# Changing an antibody against a bacterial endonuclease

The target is a bacterial endonuclease, or possibly one domain of it: MFYVYVLESTQFNKRYIGLSSTPNKRLAEHNQGKTKSTKAFRPWELVYQEVFQDRATARQREKYFKSGAGREYLNKILNDND

The starting antibody Fv, numbered sequentially along each chain, is: VH: EVQLVQSGAEVKKPGASVKVSCKASGYNIRKYRVYWVRQAPGQGLEWIGEIQAIIDLLNFNEKFKSRATLTVDTSTSTAYLELSSLRSEDTAVYYCARHYALTYWGQGTLVTVSS VL: DIQMTQSPSSLSASVGDRVTITCKASQNVYGVLAWFQQKPGKAPKGLIYSANNLQSGVPSRFSGSGSGTDFTLTISSLQPEDFATYYCQQSNSLPYTFGQGTKVEIK

The two are predicted to dock like this:
Amino acid sequence: MFYVYVLESTQFNKRYIGLSSTPNKRLAEHNQGKTKSTKAFRPWELVYQEVFQDRATARQREKYFKSGAGREYLNKILNDND
Amino acid sequence: EVQLVQSGAEVKKPGASVKVSCKASGYNIRKYRVYWVRQAPGQGLEWIGEIQAIIDLLNFNEKFKSRATLTVDTSTSTAYLELSSLRSEDTAVYYCARHYALTYWGQGTLVTVSS
Amino acid sequence: DIQMTQSPSSLSASVGDRVTITCKASQNVYGVLAWFQQKPGKAPKGLIYSANNLQSGVPSRFSGSGSGTDFTLTISSLQPEDFATYYCQQSNSLPYTFGQGTKVEIK
Repeated sequence: MFYVYVLESTQFNKRYIGLSSTPNKRLAEHNQGKTKSTKAFRPWELVYQEVFQDRATARQREKYFKSGAGREYLNKILNDND
Repeated sequence: EVQLVQSGAEVKKPGASVKVSCKASGYNIRKYRVYWVRQAPGQGLEWIGEIQAIIDLLNFNEKFKSRATLTVDTSTSTAYLELSSLRSEDTAVYYCARHYALTYWGQGTLVTVSS
Repeated sequence: DIQMTQSPSSLSASVGDRVTITCKASQNVYGVLAWFQQKPGKAPKGLIYSANNLQSGVPSRFSGSGSGTDFTLTISSLQPEDFATYYCQQSNSLPYTFGQGTKVEIK
């Protein structure tokens, strides 16, 4: 199983999109400061994920979430009527 | 302020069901994962399962999967654990918790199962 | 299921002592390990997440370390409010599992 997962910083207005078979492990690594791009905005929480049978499909969805349209979609489902 | 407030203590007979509520305030209950843990008298902690409504995530400890139901009612900001076919060994304090870096726990709900 | 084994099961200590509690996983849980404190009649309280990160509002005398299968919670100078039972929990693999607990008592 492959997961496209979405993290949000608890203290900054930052979001991170990742692809992994083990999103809980990746979340812990991000919070341990093991990823350069996320280190400065710790702590992180996992707020969204989608599961896929194959990596290629997951990769396409990851690219979508990193696009402008994907950001709008995520804003709608994560922040609408907050 | 984030708070999780649980329903009051319950006394049940063997074979009955119980439904424990967990009302969240100060955040969007759909967005964050809620997990459920129990603690029998004098014993350690046992994970029951988890639900995250926004992604339709639902996972159970296999021990409880056939008897436990987890739900979230977004309109009332309340998570529920329902446990059926109760036995005396289900006597425990049941906790809800919001997961991870901003961990918050409910105050616990004592469920006593006795004949 | 991943078994989490804490050592010791209980200990007696004095205020000011350095206390070390270990937690061993039967399989690799990487850094997906949390520590909780529980006082009698109270809900557990989060102390450490991701093996070594302090929860907000937790005193700096608490620290966590380790990765893989071997983890440690350290209290550098035990305070009266630290007498409690401590649990580790892995959430790397389903089902999530807790250690059996370590009771820290007044000597």

All structures and effects described here are computed by a structural model and remain unverified by experiment.

## VH tyrosine 100 to phenylalanine

Problem: The starting design is the first reference. How does changing VH tyrosine 100 to phenylalanine, in CDR-H3, affect it?

Solution: Predicted binding is about the same. Tyr100 rests against target Leu27, whereas Phe100 finds no consistent partner. New packing of VH Asn28 on target Asp80 and VH Lys31 on target Leu78 may compensate. The reference stays.

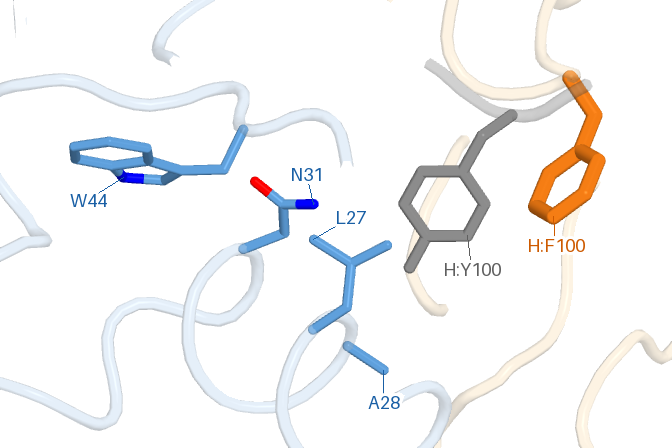
VH tyrosine 100 (gray) to phenylalanine (orange), with target Leu27, Ala28, Asn31 and Trp44 (blue). Here and below, any dashes link polar atoms that lie close in one sampled model; only those that persist from model to model count as bonds in the text.

## VH leucine 102 to asparagine

Problem: What follows from changing VH leucine 102 to asparagine, also in CDR-H3?

Solution: The mutant scores level with the reference and is not kept. Leu102 packs against target Thr10 and Glu45, with a backbone hydrogen bond to the latter. Polar Asn102 only grazes both, suggesting that these contacts contribute little.

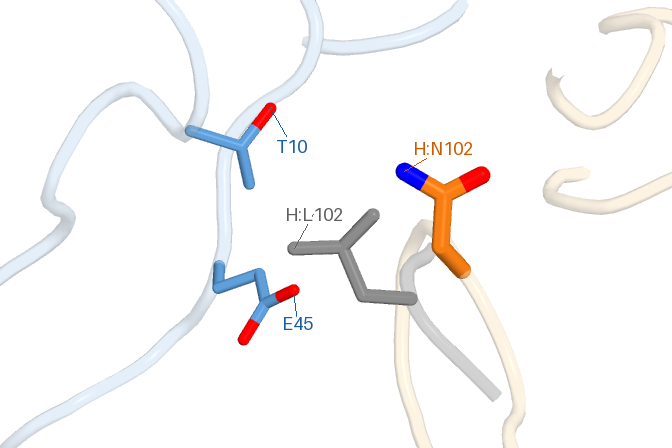
VH leucine 102 to asparagine, with target Thr10 and Glu45.

## VH glutamine 52 to tryptophan

Problem: How does CDR-H2 respond to changing VH glutamine 52 to tryptophan?

Solution: Predicted binding is much stronger, and this mutant becomes the reference. Gln52 only brushes target Leu46 and Val47, while Trp52 lies along the strand from Leu46 through Tyr48 to Gln49. Its broad indole ring probably buries a largely hydrophobic surface that glutamine leaves uncovered. VH Lys31 also gains packing on target Leu78, and VH Ile54 on target Tyr48.

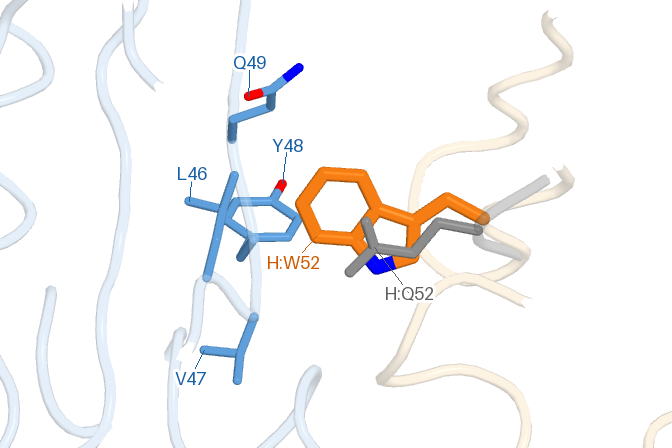
VH glutamine 52 to tryptophan, with target Leu46, Val47, Tyr48 and Gln49.

## VH tryptophan 52 to tyrosine

Problem: What happens on changing VH tryptophan 52 to tyrosine, another aromatic residue?

Solution: The mutant falls far behind in the prediction, so Trp52 stays. The model cannot place this antibody reliably, leaving no contacts to compare with tryptophan's coverage of the target strand. Aromatic character alone seems insufficient, and the indole's size and shape may matter.

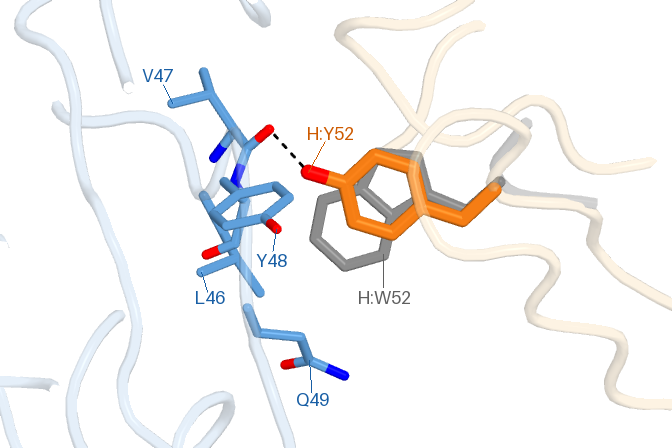
VH tryptophan 52 to tyrosine, with target Leu46, Val47, Tyr48 and Gln49.

## VL tyrosine 49 to asparagine

Problem: Does changing VL tyrosine 49 to asparagine, in the framework, make a difference?

Solution: Predicted affinity hardly moves, and the reference stands. Tyr49 leans on target Asn31 and Pro43, while the smaller Asn49 scarcely reaches Asn31. The ring therefore appears dispensable.

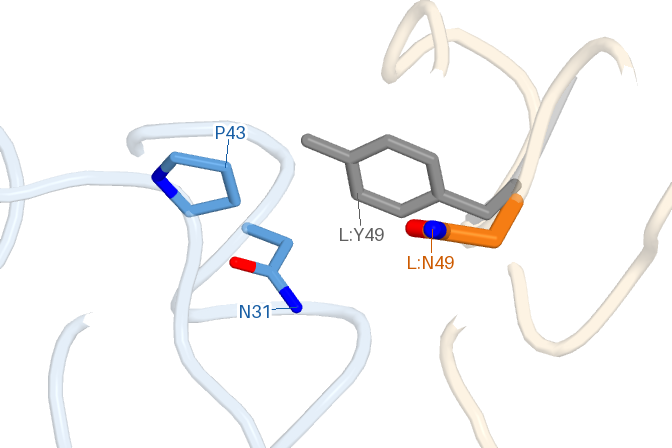
VL tyrosine 49 to asparagine, with target Asn31 and Pro43.

## VL tyrosine 49 to methionine and serine 50 to arginine

Problem: What comes of changing VL tyrosine 49 to methionine together with VL serine 50 to arginine, in CDR-L2?

Solution: The pair is predicted to impair binding severely and is dropped. Met49 loses tyrosine's contacts, and the antibody shifts position. Ser50 sits on target Ala28 with a backbone hydrogen bond to Gln32, but Arg50 ends up against target Tyr48 and Leu78, bonding to the backbone of Val47.

The salt bridge from VH Arg98 to target Glu45 and the hydrogen bond from VL Ser91 to target Asn24 both disappear. Since position 49 tolerates asparagine, bulky arginine is the likelier culprit, though neither change is tested alone.

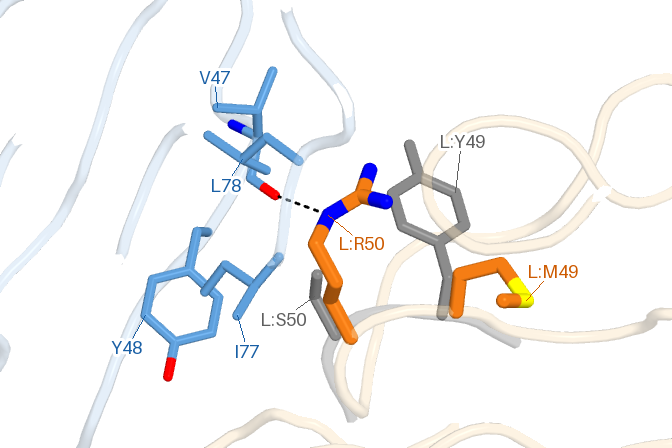
VL tyrosine 49 to methionine and serine 50 to arginine, with the old binder laid onto the new pose beside target Val47, Tyr48, Ile77 and Leu78.

## VH asparagine 28 to glutamate and lysine 31 to threonine

Problem: In CDR-H1, what is the effect of changing VH asparagine 28 to glutamate and VH lysine 31 to threonine?

Solution: Predicted binding is weaker, so neither change is kept. Position 28 only skims the target's C-terminal end with either residue. Lys31 forms a salt bridge with target Glu8 and packs on Val47 and Leu78, whereas Thr31 retains only Val47. The lost charge pair is a plausible cause, although Glu28 may contribute.

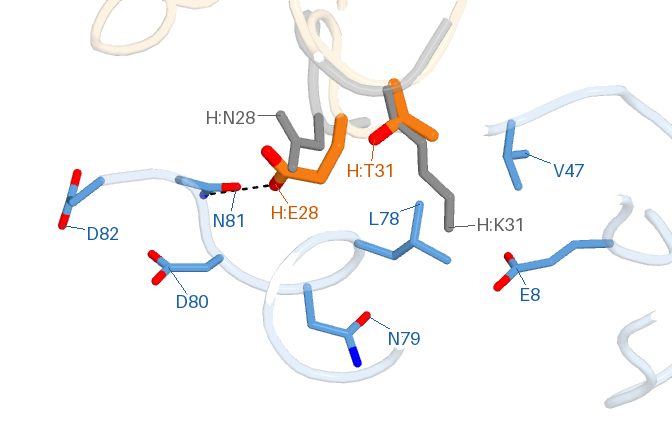
VH asparagine 28 to glutamate and lysine 31 to threonine, with target Glu8, Val47 and Leu78 through Asp82.

## VH lysine 31 to asparagine

Problem: How does changing VH lysine 31 to asparagine fare on its own?

Solution: This mutant scores below the reference, and Lys31 stays. Asn31 hydrogen bonds to the backbone of target Leu78, and VH Arg30 to that of target Ile77, but the Glu8 salt bridge and lysine's packing are gone. A short, neutral amide apparently cannot replace a long chain with a positive tip.

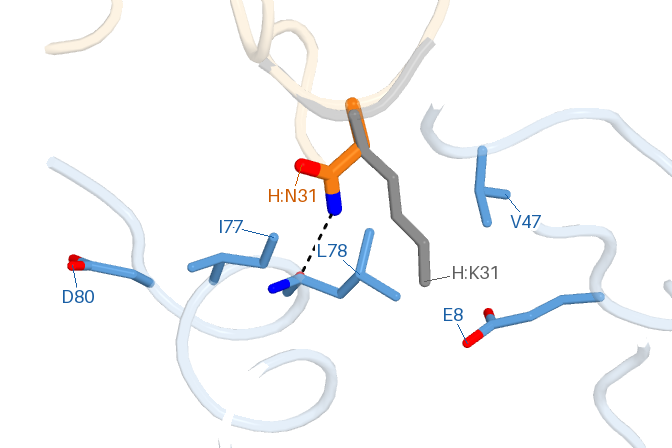
VH lysine 31 to asparagine, with target Glu8, Val47, Ile77 and Leu78.

## VL asparagine 53 to valine

Problem: What does changing VL asparagine 53 to valine do in CDR-L2?

Solution: The change is expected to enhance affinity and joins the reference. Asn53 hydrogen bonds to the backbone of target Asn31, while Val53 packs against neighboring Gln32. An exposed hydrogen bond competes with water, so nonpolar contact with this helix may be worth more.

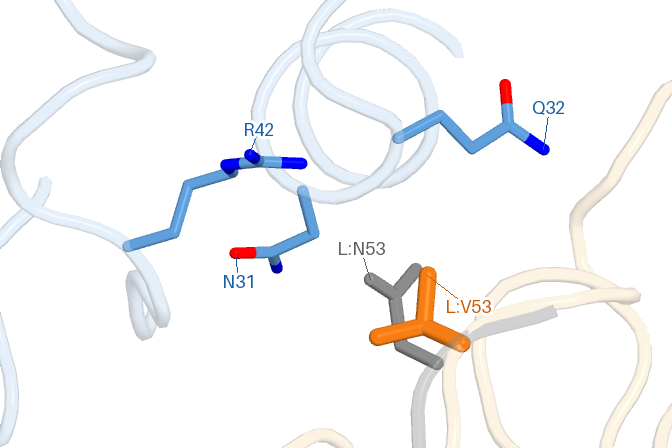
VL asparagine 53 to valine, with target Asn31, Gln32 and Arg42.

## VH arginine 98 to lysine

Problem: How does the design take to changing VH arginine 98 to lysine, in CDR-H3?

Solution: The prediction is essentially a tie, so Arg98 remains. Both residues form a salt bridge with target Glu45, suggesting that either positive group serves. Nearby, VH Tyr100 and Ala101 gain packing while VH Leu102 loses contacts.

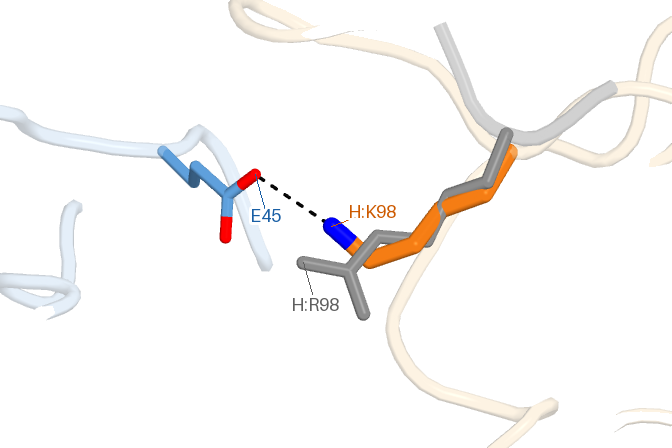
VH arginine 98 to lysine, with target Glu45.

## VL glycine 31 to valine

Problem: What results from changing VL glycine 31 to valine, adding a side chain in CDR-L1?

Solution: Predicted binding is little changed, and the reference holds. Val31 packs on target Ala28 and Gln32, which glycine hardly reaches, and VL Asn52 gains a hydrogen bond to target Gln32. The contacts do not explain why this brings no benefit.

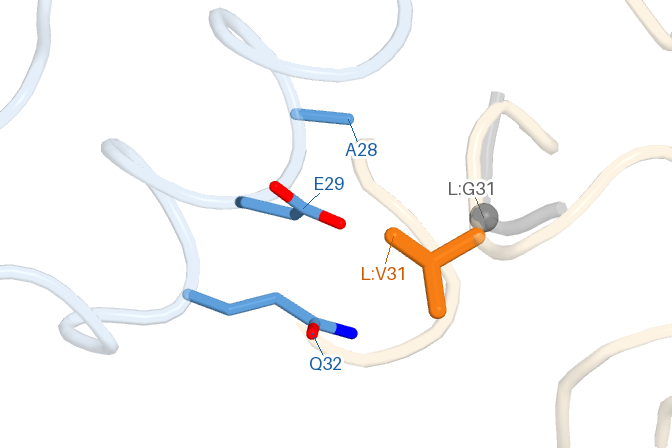
VL glycine 31 to valine, with target Ala28, Glu29 and Gln32.

## VH tyrosine 27 to lysine and lysine 31 to isoleucine

Problem: How does changing VH tyrosine 27 to lysine combine with VH lysine 31 to isoleucine in CDR-H1?

Solution: The mutant comes out behind in the prediction and is discarded. Tyr27 has no regular partner, and Lys27 only grazes target Leu78, Asn79 and Asn81. Ile31 loses the salt bridge to target Glu8 and most of lysine's packing, while VH Tyr32 lets go of target Glu45 and Val47. This fits a need for Lys31, without separating the two changes.

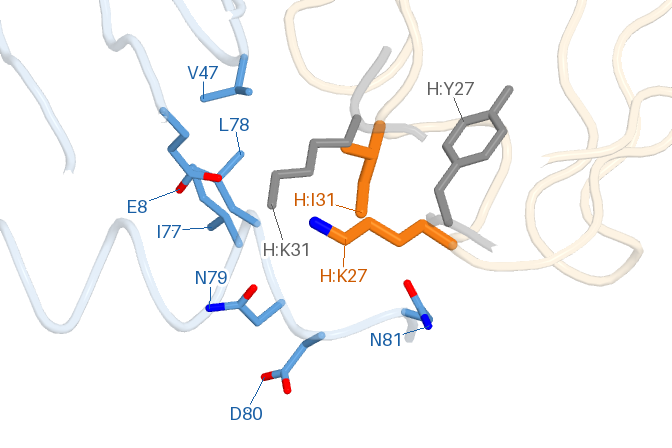
VH tyrosine 27 to lysine and lysine 31 to isoleucine, with target Glu8, Val47 and Ile77 through Asn81.

## VL glycine 31 to glutamine and serine 50 to threonine

Problem: What is the outcome of changing VL glycine 31 to glutamine and VL serine 50 to threonine?

Solution: Together they are expected to reduce affinity, so the reference stays. Gln31 packs on target Ala28 and Gln32 where glycine makes scant contact. Thr50 keeps serine's interactions and adds packing on target Gln32. These gains do not explain the decline, though two larger residues might crowd the same stretch of helix.

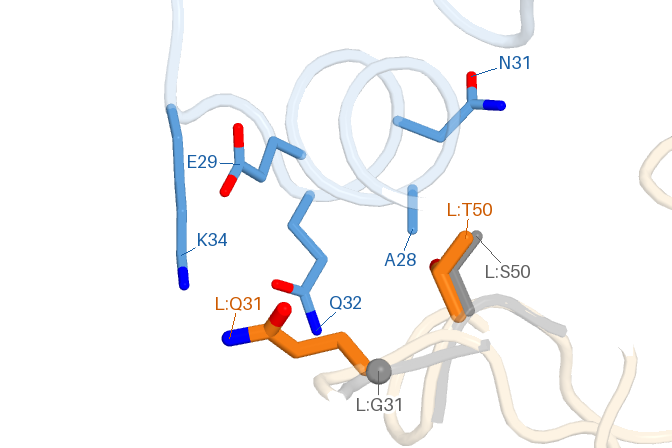
VL glycine 31 to glutamine and serine 50 to threonine, with target Ala28, Asn31 and Gln32.

## VH tyrosine 27 to aspartate and VL serine 50 to asparagine

Problem: Where does changing VH tyrosine 27 to aspartate along with VL serine 50 to asparagine leave the design?

Solution: It scores below the reference, and neither change carries forward. Position 27 has no stable target contact before or after. Asn50 retains serine's contacts and adds packing and a hydrogen bond with target Asn31. However, VL Tyr49 loses target Asn31, VH Tyr32 loses target Val47, and VH Leu102 loses its bond to target Glu45. Either change could be unsettling its neighbors.

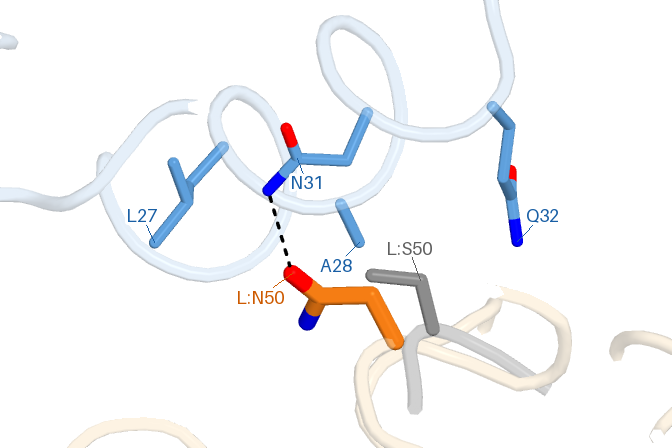
VL serine 50 to asparagine, with target Leu27, Ala28, Asn31 and Gln32.

## VH tyrosine 32 to phenylalanine

Problem: What does changing VH tyrosine 32 to phenylalanine do in CDR-H1?

Solution: Predicted binding holds steady, and Tyr32 is retained. Both rings pack on target Glu45 and Val47, so the hydroxyl seems unnecessary. VH Leu102 loses its backbone hydrogen bond to target Glu45 at no evident cost.

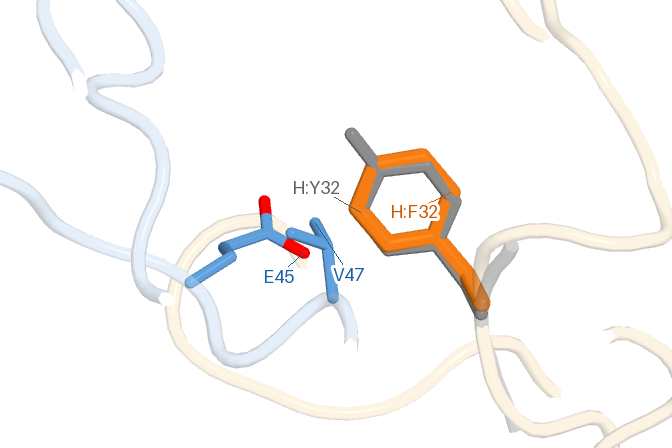
VH tyrosine 32 to phenylalanine, with target Glu45 and Val47.

## VH tyrosine 27 to phenylalanine and tyrosine 100 to serine

Problem: What follows from changing VH tyrosine 27 to phenylalanine and VH tyrosine 100 to serine?

Solution: The pair is predicted to improve binding, and both changes enter the reference. Like tyrosine, Phe27 makes no lasting target contact. Ser100 trades tyrosine's packing on target Leu27 for packing on Glu45 and a hydrogen bond to the backbone of Leu46, while VH Ala101 takes over target Leu27. CDR-H3 may sit better without the ring, but neither change can be credited alone.

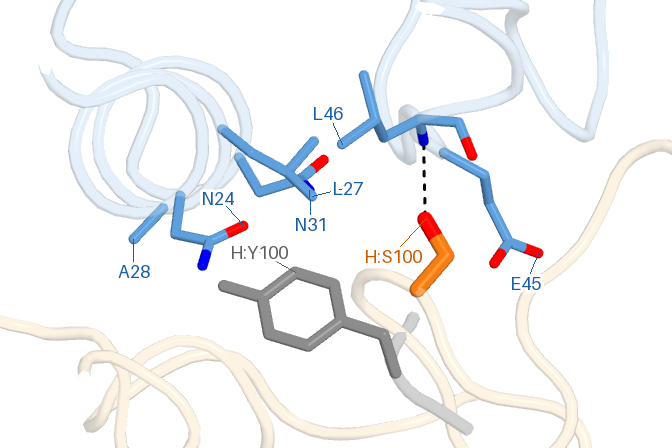
VH tyrosine 100 to serine, with target Leu27, Glu45 and Leu46.

## VH serine 100 to leucine and VL tyrosine 96 to phenylalanine

Problem: How does changing VH serine 100 to leucine fare alongside VL tyrosine 96 to phenylalanine, in CDR-L3?

Solution: The mutant draws level in the prediction, so the reference stays. Leu100 gives up serine's contacts with target Glu45 and Leu46 and packs on Asn24 and Leu27 instead. Either ring at VL 96 only brushes target Asn24, which gains a hydrogen bond from VH Arg33. Serine's hydrogen bond thus seems replaceable.

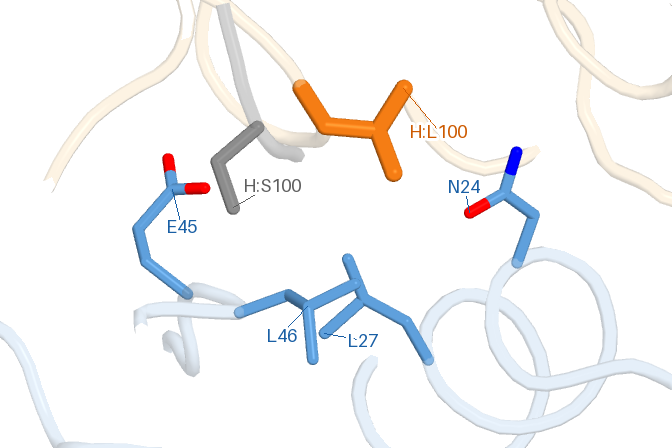
VH serine 100 to leucine, with target Asn24, Leu27, Glu45 and Leu46.

## What this target wants from a binder

The best design carries VH Phe27, Trp52 and Ser100 with VL Val53. It scores far above the starting design, with a confidently modelled interface.

Its sequence is: VH: EVQLVQSGAEVKKPGASVKVSCKASGFNIRKYRVYWVRQAPGQGLEWIGEIWAIIDLLNFNEKFKSRATLTVDTSTSTAYLELSSLRSEDTAVYYCARHSALTYWGQGTLVTVSS VL: DIQMTQSPSSLSASVGDRVTITCKASQNVYGVLAWFQQKPGKAPKGLIYSANVLQSGVPSRFSGSGSGTDFTLTISSLQPEDFATYYCQQSNSLPYTFGQGTKVEIK

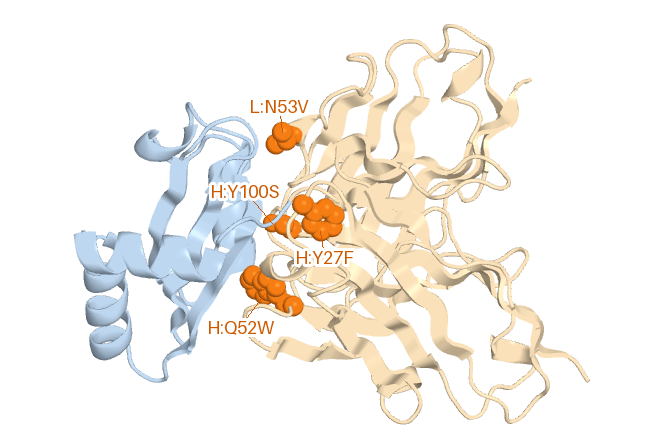
The final complex, with the target pale blue, the binder pale orange and side chains that differ from the start as orange spheres.

The predictions favor, above all, tryptophan at VH 52 covering the target strand from Leu46 to Gln49. They also favor positive residues facing two target glutamates: lysine at VH 31 for Glu8, and arginine or lysine at VH 98 for Glu45. Either tyrosine or phenylalanine serves at VH 32, over target Glu45 and Val47.

Along the target helix, they favor nonpolar valine at VL 53 against Gln32 and small serine at VL 50 against Ala28. Serine at VH 100 does well alongside VH Phe27, although leucine matches it when paired with VL Phe96. VH 102 and VL 49 each tolerate asparagine.

The predictions argue against tyrosine at VH 52 and neutral replacements for VH Lys31. Larger residues at VL 50 also look risky, though each is tested only with a second change. Added contacts alone do not reliably strengthen predicted binding.